Target, Microcin J25-processing protein McjB C-terminal domain-containing protein: MSAQVTLDERALLPWWRRAVALCAVFAARLLVRLPPGRLRRVLTRVCRGARPAGAESAARAREAVVAVSLRCAGPYCLQRSVATALLCRLSGQWPDWCTGVRTEPFRAHAWVEAEGVPVGEDAAGLRGFRVLLRVSASGRRAG

Starting nanobody, numbered sequentially along the chain: QVQLQESGGGLVQPGGSLRLSCAASGTDFTLWVAGWYRQAPGKERELVASIIGEDILNYAESVEGRFTISRDNVKNTLYLQMNSLKPEDTAMYYCRDFFRESWGQGTQVTVSS

Co-folded model of the target and the binder:
Amino acid sequence: MSAQVTLDERALLPWWRRAVALCAVFAARLLVRLPPGRLRRVLTRVCRGARPAGAESAARAREAVVAVSLRCAGPYCLQRSVATALLCRLSGQWPDWCTGVRTEPFRAHAWVEAEGVPVGEDAAGLRGFRVLLRVSASGRRAG
Amino acid sequence: QVQLQESGGGLVQPGGSLRLSCAASGTDFTLWVAGWYRQAPGKERELVASIIGEDILNYAESVEGRFTISRDNVKNTLYLQMNSLKPEDTAMYYCRDFFRESWGQGTQVTVSS
């Protein structure tokens, strides 16, 4: 009883993972105050050397971010997306960090993609969005 | 709580100028993708100008050439310079942070002689 229950309890309540996610959330809060071009340049540097994140990894990172931050669980998509990417970076990985706009009605959004698919986003909610900025691990531009 | 505070509105004669300002108060804000809307009495709110990043600016056709949107990164303030004002520019003007989908109280601009 004790050994099995102890292992299950530790798997369910990983305090160190919450602490790391909070650090990523806090770092993201500072970074999103930067002007857009500077933020893009900083993230481009941060993602150097990282491997592209897998869909499961990116999803777990996003879930951790929203679990520890009410702001990131709510409408603060820019902070959420940056925190998610930073958390992946700590594991040597990087999802595509994206920002985009839709013109009717005019809306802006920030998210991450892994394996070509938006992570944790409502597909209907992203309909009509065009990507404006993308920071990828390969350093590839869309060309 | 994040609040957007517009200021700089007022009464002005046709052909005059006003500069509107928008600052966020509260816990935090960004003006990365931001813009100005206006709403005249009995009409729907319409987008007047928007700024995306450092260099993508959009304007409604009715204000192109007369209005200029800008952002001061040091002050974290969004501006709308309105020149050559016309009576049809009379409206309540609202600033918006597009990532947070919040609105301010607005600032009234009235153009009449």

All structures and binding effects here were computed, and only experiments could confirm them.

## Mutant 1

V33->L lengthened a CDR1 side chain that rested against target F106 and A108. Predicted affinity fell, and the starting design remained the parent. The mutant could not be placed reliably on the target, possibly because the site had little room for a longer side chain.

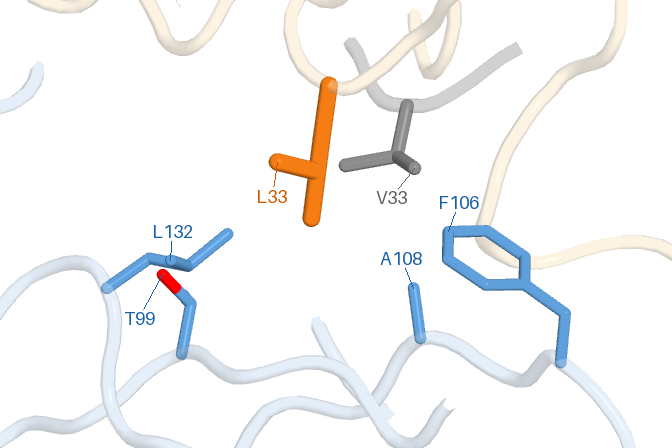
V33->L near target T99, F106, A108 and L132, with the old side chain gray, the new one orange and target residues blue. These views use one predicted model apiece and draw its polar contacts as dashes; some don't hold up in repeat predictions, and the text doesn't count them.

## Mutant 2

E101->A removed the CDR3 carboxylate that formed a salt bridge with target R107. This was predicted to impair binding. No dependable complex emerged. Binder R96 also lay near target R107, so the glutamate probably helped offset repulsion between the two arginines.

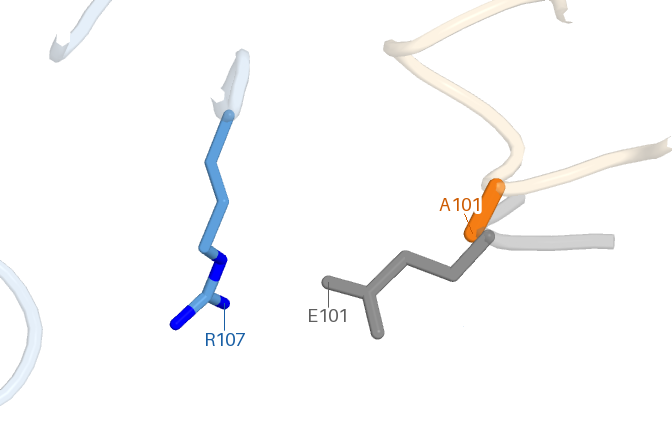
E101->A beside target R107.

## Mutant 3

D28->F put an aromatic ring in place of the CDR1 aspartate that paired with target R29 and R71. The substitution was predicted to be neutral and was not kept. The phenylalanine lay against target R29 and R33, with a backbone hydrogen bond to R33, which may have compensated for the lost salt bridges.

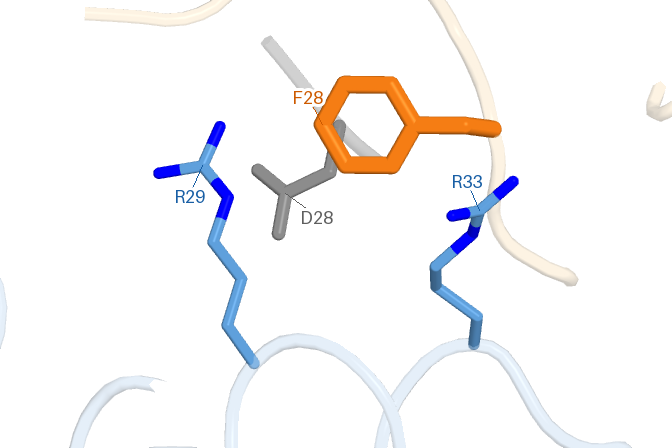
D28->F near target R29 and R33, with the old binder laid onto the new pose.

## Mutant 4

F29->Y in CDR1, G53->L in CDR2 and R100->I in CDR3 were combined. Binder F29 had no stable target contact, G53 grazed target P36, and R100 lay against target Y76. Predicted affinity rose sharply, and this mutant became the parent.

L53 reached a hydrophobic patch of target P36, L132 and L133, while I100 stayed on Y76 and Y29 remained unengaged. Binder F98 gained a backbone-to-backbone hydrogen bond with target A108, and F99 lost contact with target A110. Covering the patch was a plausible source of the gain, although no substitution was tested alone.

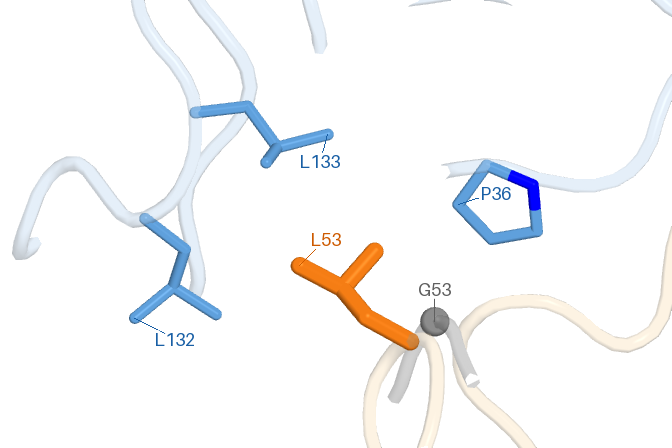
G53->L with target P36, L132 and L133.

## Mutant 5

S50->N in CDR2 and F98->E in CDR3 changed two neighbors of target F106. The serine brushed it, while the phenylalanine packed against it and bonded to the backbone of target A108. The mutant ranked about level with the parent, which was retained.

Both new residues kept the F106 contacts. The A108 bond disappeared, and binder T30 gained a hydrogen bond to the backbone of target R33. An aromatic ring at position 98 appeared dispensable.

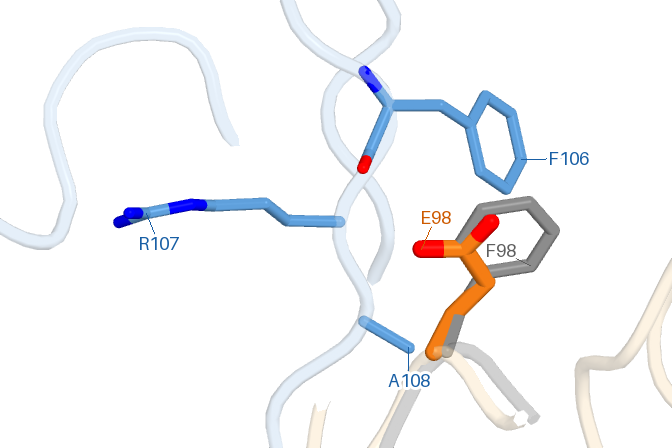
F98->E with target F106, R107 and A108.

## Mutant 6

D28->T, L53->D and F98->T altered all three CDRs. D28 had engaged target R29, R71 and Y76, L53 the hydrophobic patch, and F98 target F106 and A108. The combination was predicted to be strongly deleterious. It gave no reliable binding geometry. Placing a carboxylate against nonpolar side chains was a likely cost, but could not be separated from the other changes.

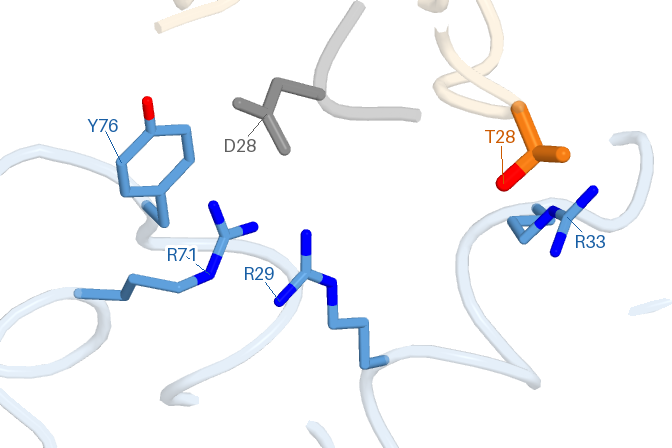
D28->T near target R29, R33, R71 and Y76, with the mutant laid onto the parent's pose.

## Mutant 7

W32->I in CDR1 was paired with I100->Y in CDR3. The tryptophan sat among target P35, P36, L39, L78 and W97 and hydrogen-bonded to the backbone of L34; the isoleucine touched target Y76. Predicted affinity fell steeply. The model found no convincing complex, perhaps because isoleucine could not fill the indole's pocket, though the tyrosine may also have contributed.

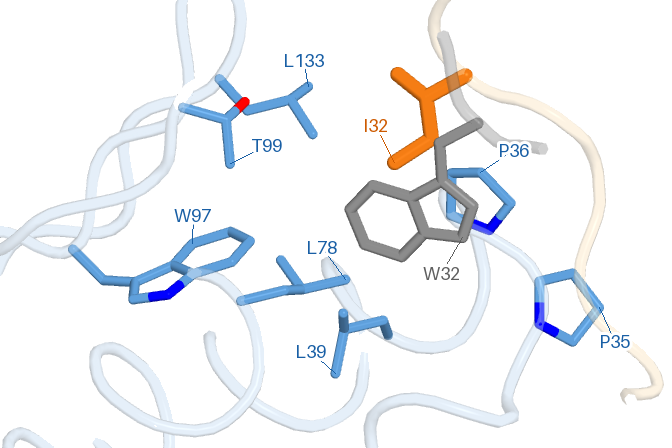
W32->I among target P35, P36, L39, L78 and W97.

## Mutant 8

S50->G and L53->I both lay in CDR2, where the serine skimmed target F106 and the leucine covered target P36, L132 and L133. This mutant ranked far worse.

I53 kept the patch, G50 made no lasting contact, and binder W32 picked up target L133. Hydrogen bonds from binder E54 to target G37 and binder F98 to target A108 were lost, as was the contact of framework N73 with target P35. Flexible glycine and beta-branched isoleucine may together have shifted the loop.

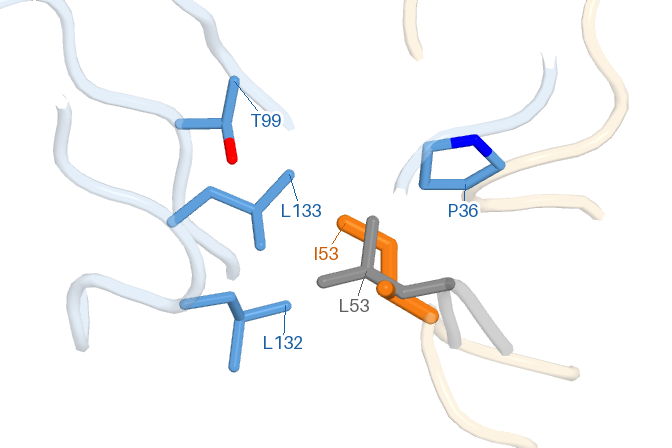
L53->I with target P36, T99, L132 and L133.

## Mutant 9

T27->S in CDR1 accompanied S50->A and L53->N. T27 had hydrogen-bonded to target R29 and leaned on R33, S50 had brushed target F106, and L53 had occupied the hydrophobic patch. The set was predicted to impair binding.

S27 lost the hydrogen bond and only grazed R33, and N53 scarcely reached the patch. These losses apparently outweighed closer packing of A50 on target F106 and of binder I52 on target L132.

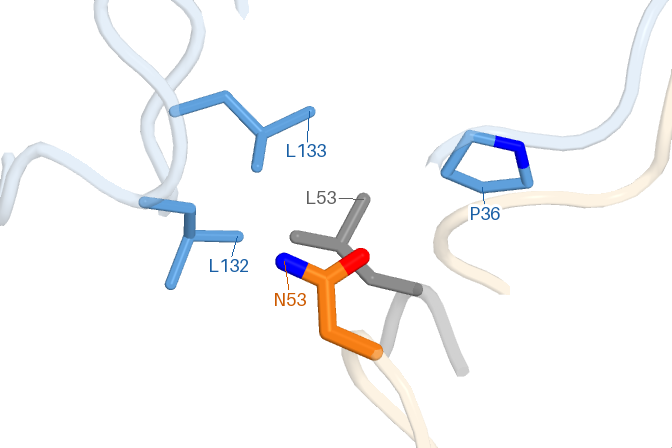
L53->N with target P36, L132 and L133.

## Mutant 10

W32->L changed only the CDR1 tryptophan, which bonded to the target L34 backbone in the pocket lined by P35, P36, L39, L78 and W97. A large fall in predicted affinity followed. Leucine reached just P36 and L78 and offered no side-chain hydrogen bond, suggesting that hydrophobicity alone was insufficient here.

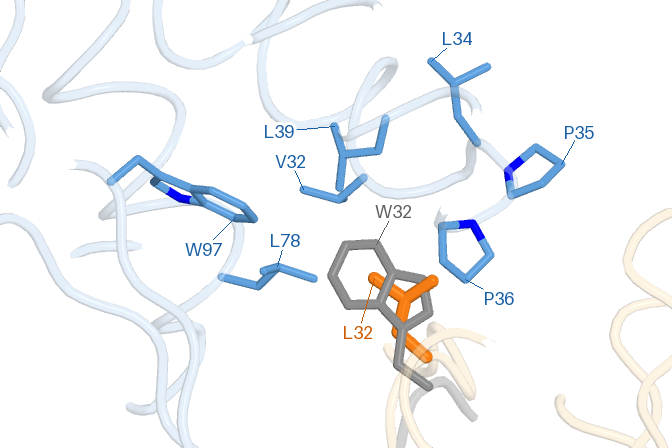
W32->L with target L34, P35, P36, L39, L78 and W97.

## Mutant 11

D28->Y replaced the CDR1 aspartate that formed salt bridges with target R29 and R71 and a hydrogen bond with Y76. Predicted affinity was essentially unchanged, and the parent was kept. Tyrosine packed against target R71 and Y76 and still hydrogen-bonded to Y76. As with phenylalanine, packing seemed able to stand in for charge pairing.

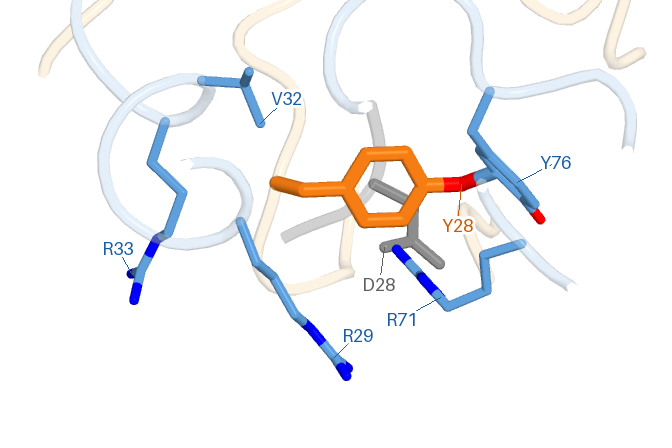
D28->Y near target R29, R71 and Y76, with the old binder laid onto the new pose.

## Mutant 12

W32->F put a smaller aromatic ring in the pocket around target P36, where the indole bonded to the L34 backbone. The mutant ranked worse, though by less than the leucine mutant had.

Phenylalanine kept target P35, P36, L39 and L78 but lost W97 and the hydrogen bond. Binder Y29 and I52 gained contacts with target Y76 and L132, respectively, while F99 left target T99. A flat ring probably reproduced part of tryptophan's fit, without its size or NH donor.

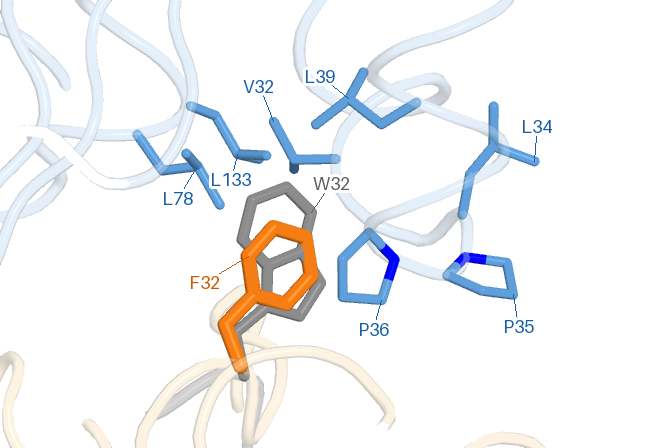
W32->F with target L34, P35, P36, L39 and L78.

## Mutant 13

L53->F, on the hydrophobic patch, came with F99->I in CDR3, where the ring contacted target C77, T99, A108 and H109. The pair was predicted to impair binding severely.

F53 held the patch and added target T99, but I99 touched only target L78. Binder V33 also lost target V101, and E54 lost its bond to the target G37 backbone. The vacated site at position 99 seemed the likelier cause.

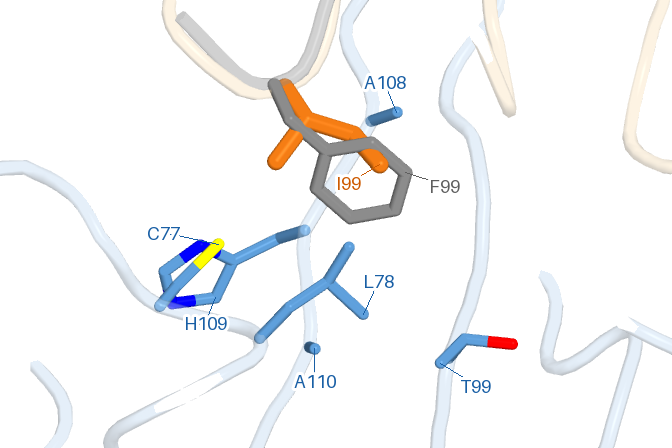
F99->I with target C77, L78, T99, A108 and H109.

## Mutant 14

I56->R in CDR2 joined F99->L and I100->R in CDR3. I56 had no persistent target contact, F99 spanned target C77, T99, A108 and H109, and I100 rested on target Y76. Predicted affinity fell.

L99 retained only A108 and H109, R56 approached the like-charged target R130, and binder F98 lost its backbone bond to A108. Reduced packing and repulsion may have outweighed new hydrogen bonds from binder R100 to target Y76 and from binder T30 to target R33.

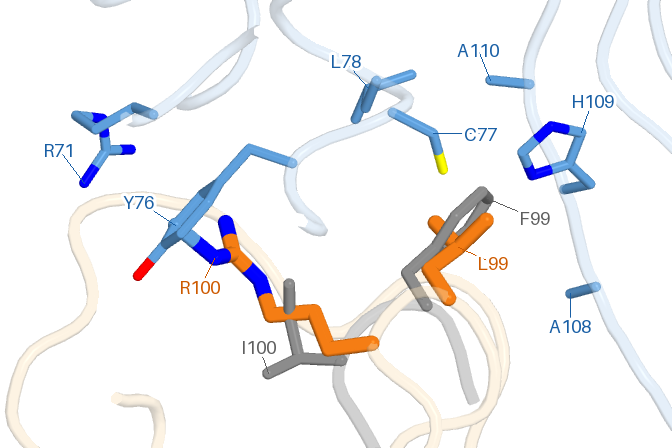
F99->L and I100->R with target Y76, C77, A108 and H109.

## Mutant 15

F98->M exchanged the CDR3 ring lying against target F106 for a flexible thioether. This was predicted to be beneficial, and the mutant became the parent. Methionine preserved the F106 contact and the backbone bond to target A108, and also packed against target R107. Its unbranched chain probably followed this surface more easily than a rigid ring.

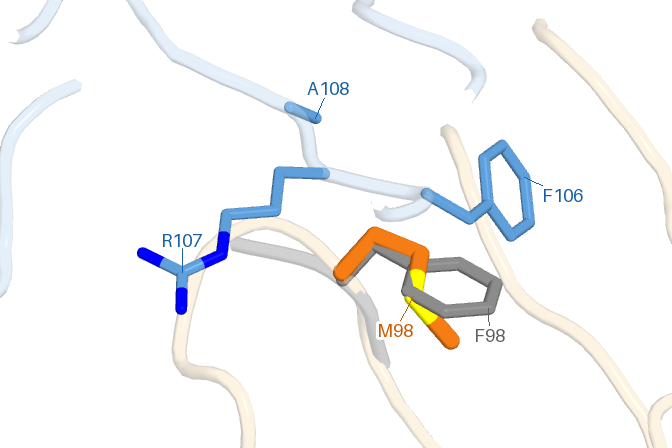
F98->M with target F106, R107 and A108.

## Mutant 16

S50->T, L53->P and F99->P were made together. In the new parent, S50 touched target F106, L53 covered the hydrophobic patch, and F99 contacted target C77, L78, T99, A108 and H109. The mutant ranked much worse. No trustworthy complex was obtained. The prolines plausibly distorted both loops while removing large nonpolar contacts.

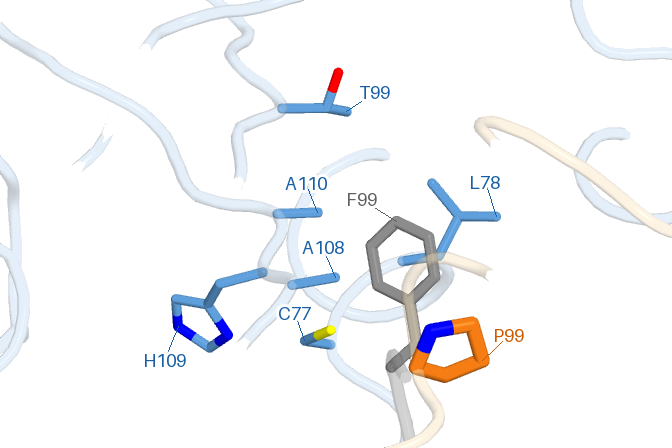
F99->P with target C77, L78, T99, A108 and H109.

## Mutant 17

L53->F and F99->Y enlarged the CDR2 residue on target P36, L132 and L133 and added a hydroxyl to the CDR3 ring beside target T99. Predicted affinity rose, and both substitutions were carried forward.

F53 kept the patch, while Y99 packed against target C77, L78, A108 and H109 and hydrogen-bonded to T99. Binder L47 gained target F106 and I100 gained target P75, although W32 lost target W97. The hydroxyl may have helped by finding a polar partner while the ring stayed packed, but neither substitution was isolated.

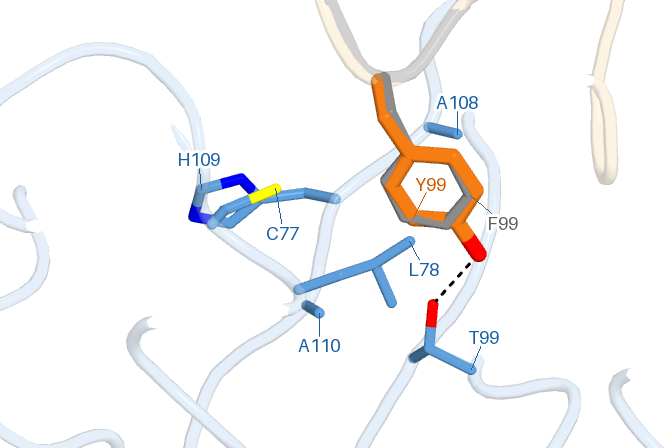
F99->Y with target C77, L78, T99, A108 and H109.

## Mutant 18

Y99->V shortened the CDR3 residue that bonded to target T99 and lay against C77, L78, A108 and H109. The substitution was predicted to be highly deleterious. The mutant had no well-defined placement on the target; valine was presumably too short to span this site.

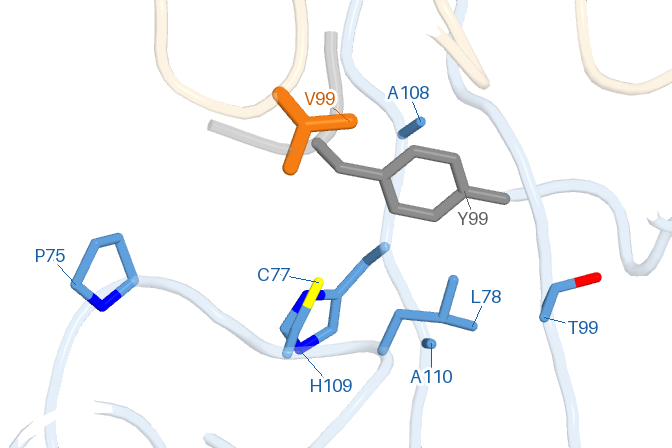
Y99->V with target C77, L78, T99, A108 and H109.

## Final design

Mutant 17 was the best design overall and ranked far better than the start. It carried F29->Y, G53->F, F98->M, F99->Y and R100->I.

Final nanobody: QVQLQESGGGLVQPGGSLRLSCAASGTDYTLWVAGWYRQAPGKERELVASIIFEDILNYAESVEGRFTISRDNVKNTLYLQMNSLKPEDTAMYYCRDMYIESWGQGTQVTVSS

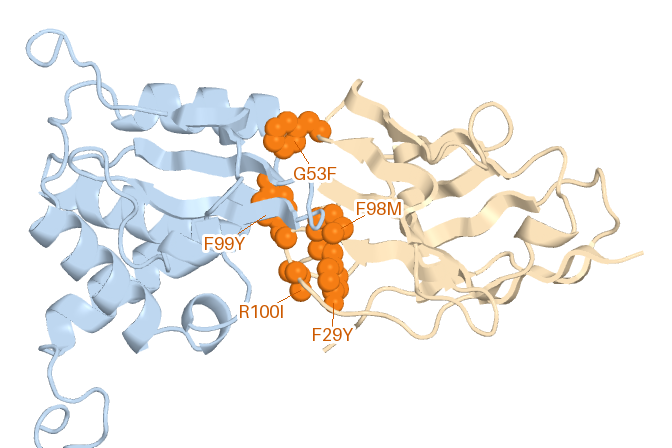
The final complex, with the target pale blue, the binder pale orange and side chains that differ from the start as orange spheres.

## What the predictions favored

The predictions favored two aromatic anchors on the binder. At position 32, tryptophan filled the pocket around target P36 and bonded to the L34 backbone; phenylalanine ranked worse and leucine far worse. At position 99, tyrosine or phenylalanine spanned the site between target C77 and H109, and every mutant lacking a ring there ranked lower.

Around these, the preferred designs had leucine or phenylalanine at position 53 against target P36, L132 and L133, although that position was never changed alone. Near target F106 to A108, they had a compact valine at 33, a flexible methionine at 98 and a glutamate at 101 to pair with target R107. Binder position 28 accepted either aspartate or an aromatic ring.

The predictions argued against shrinking either anchor, lengthening V33 or removing the charge of E101. Less certainly, since they appeared only in combinations, polar residues or isoleucine at 53, glycine at 50 and prolines at 53 and 99 were also disfavored.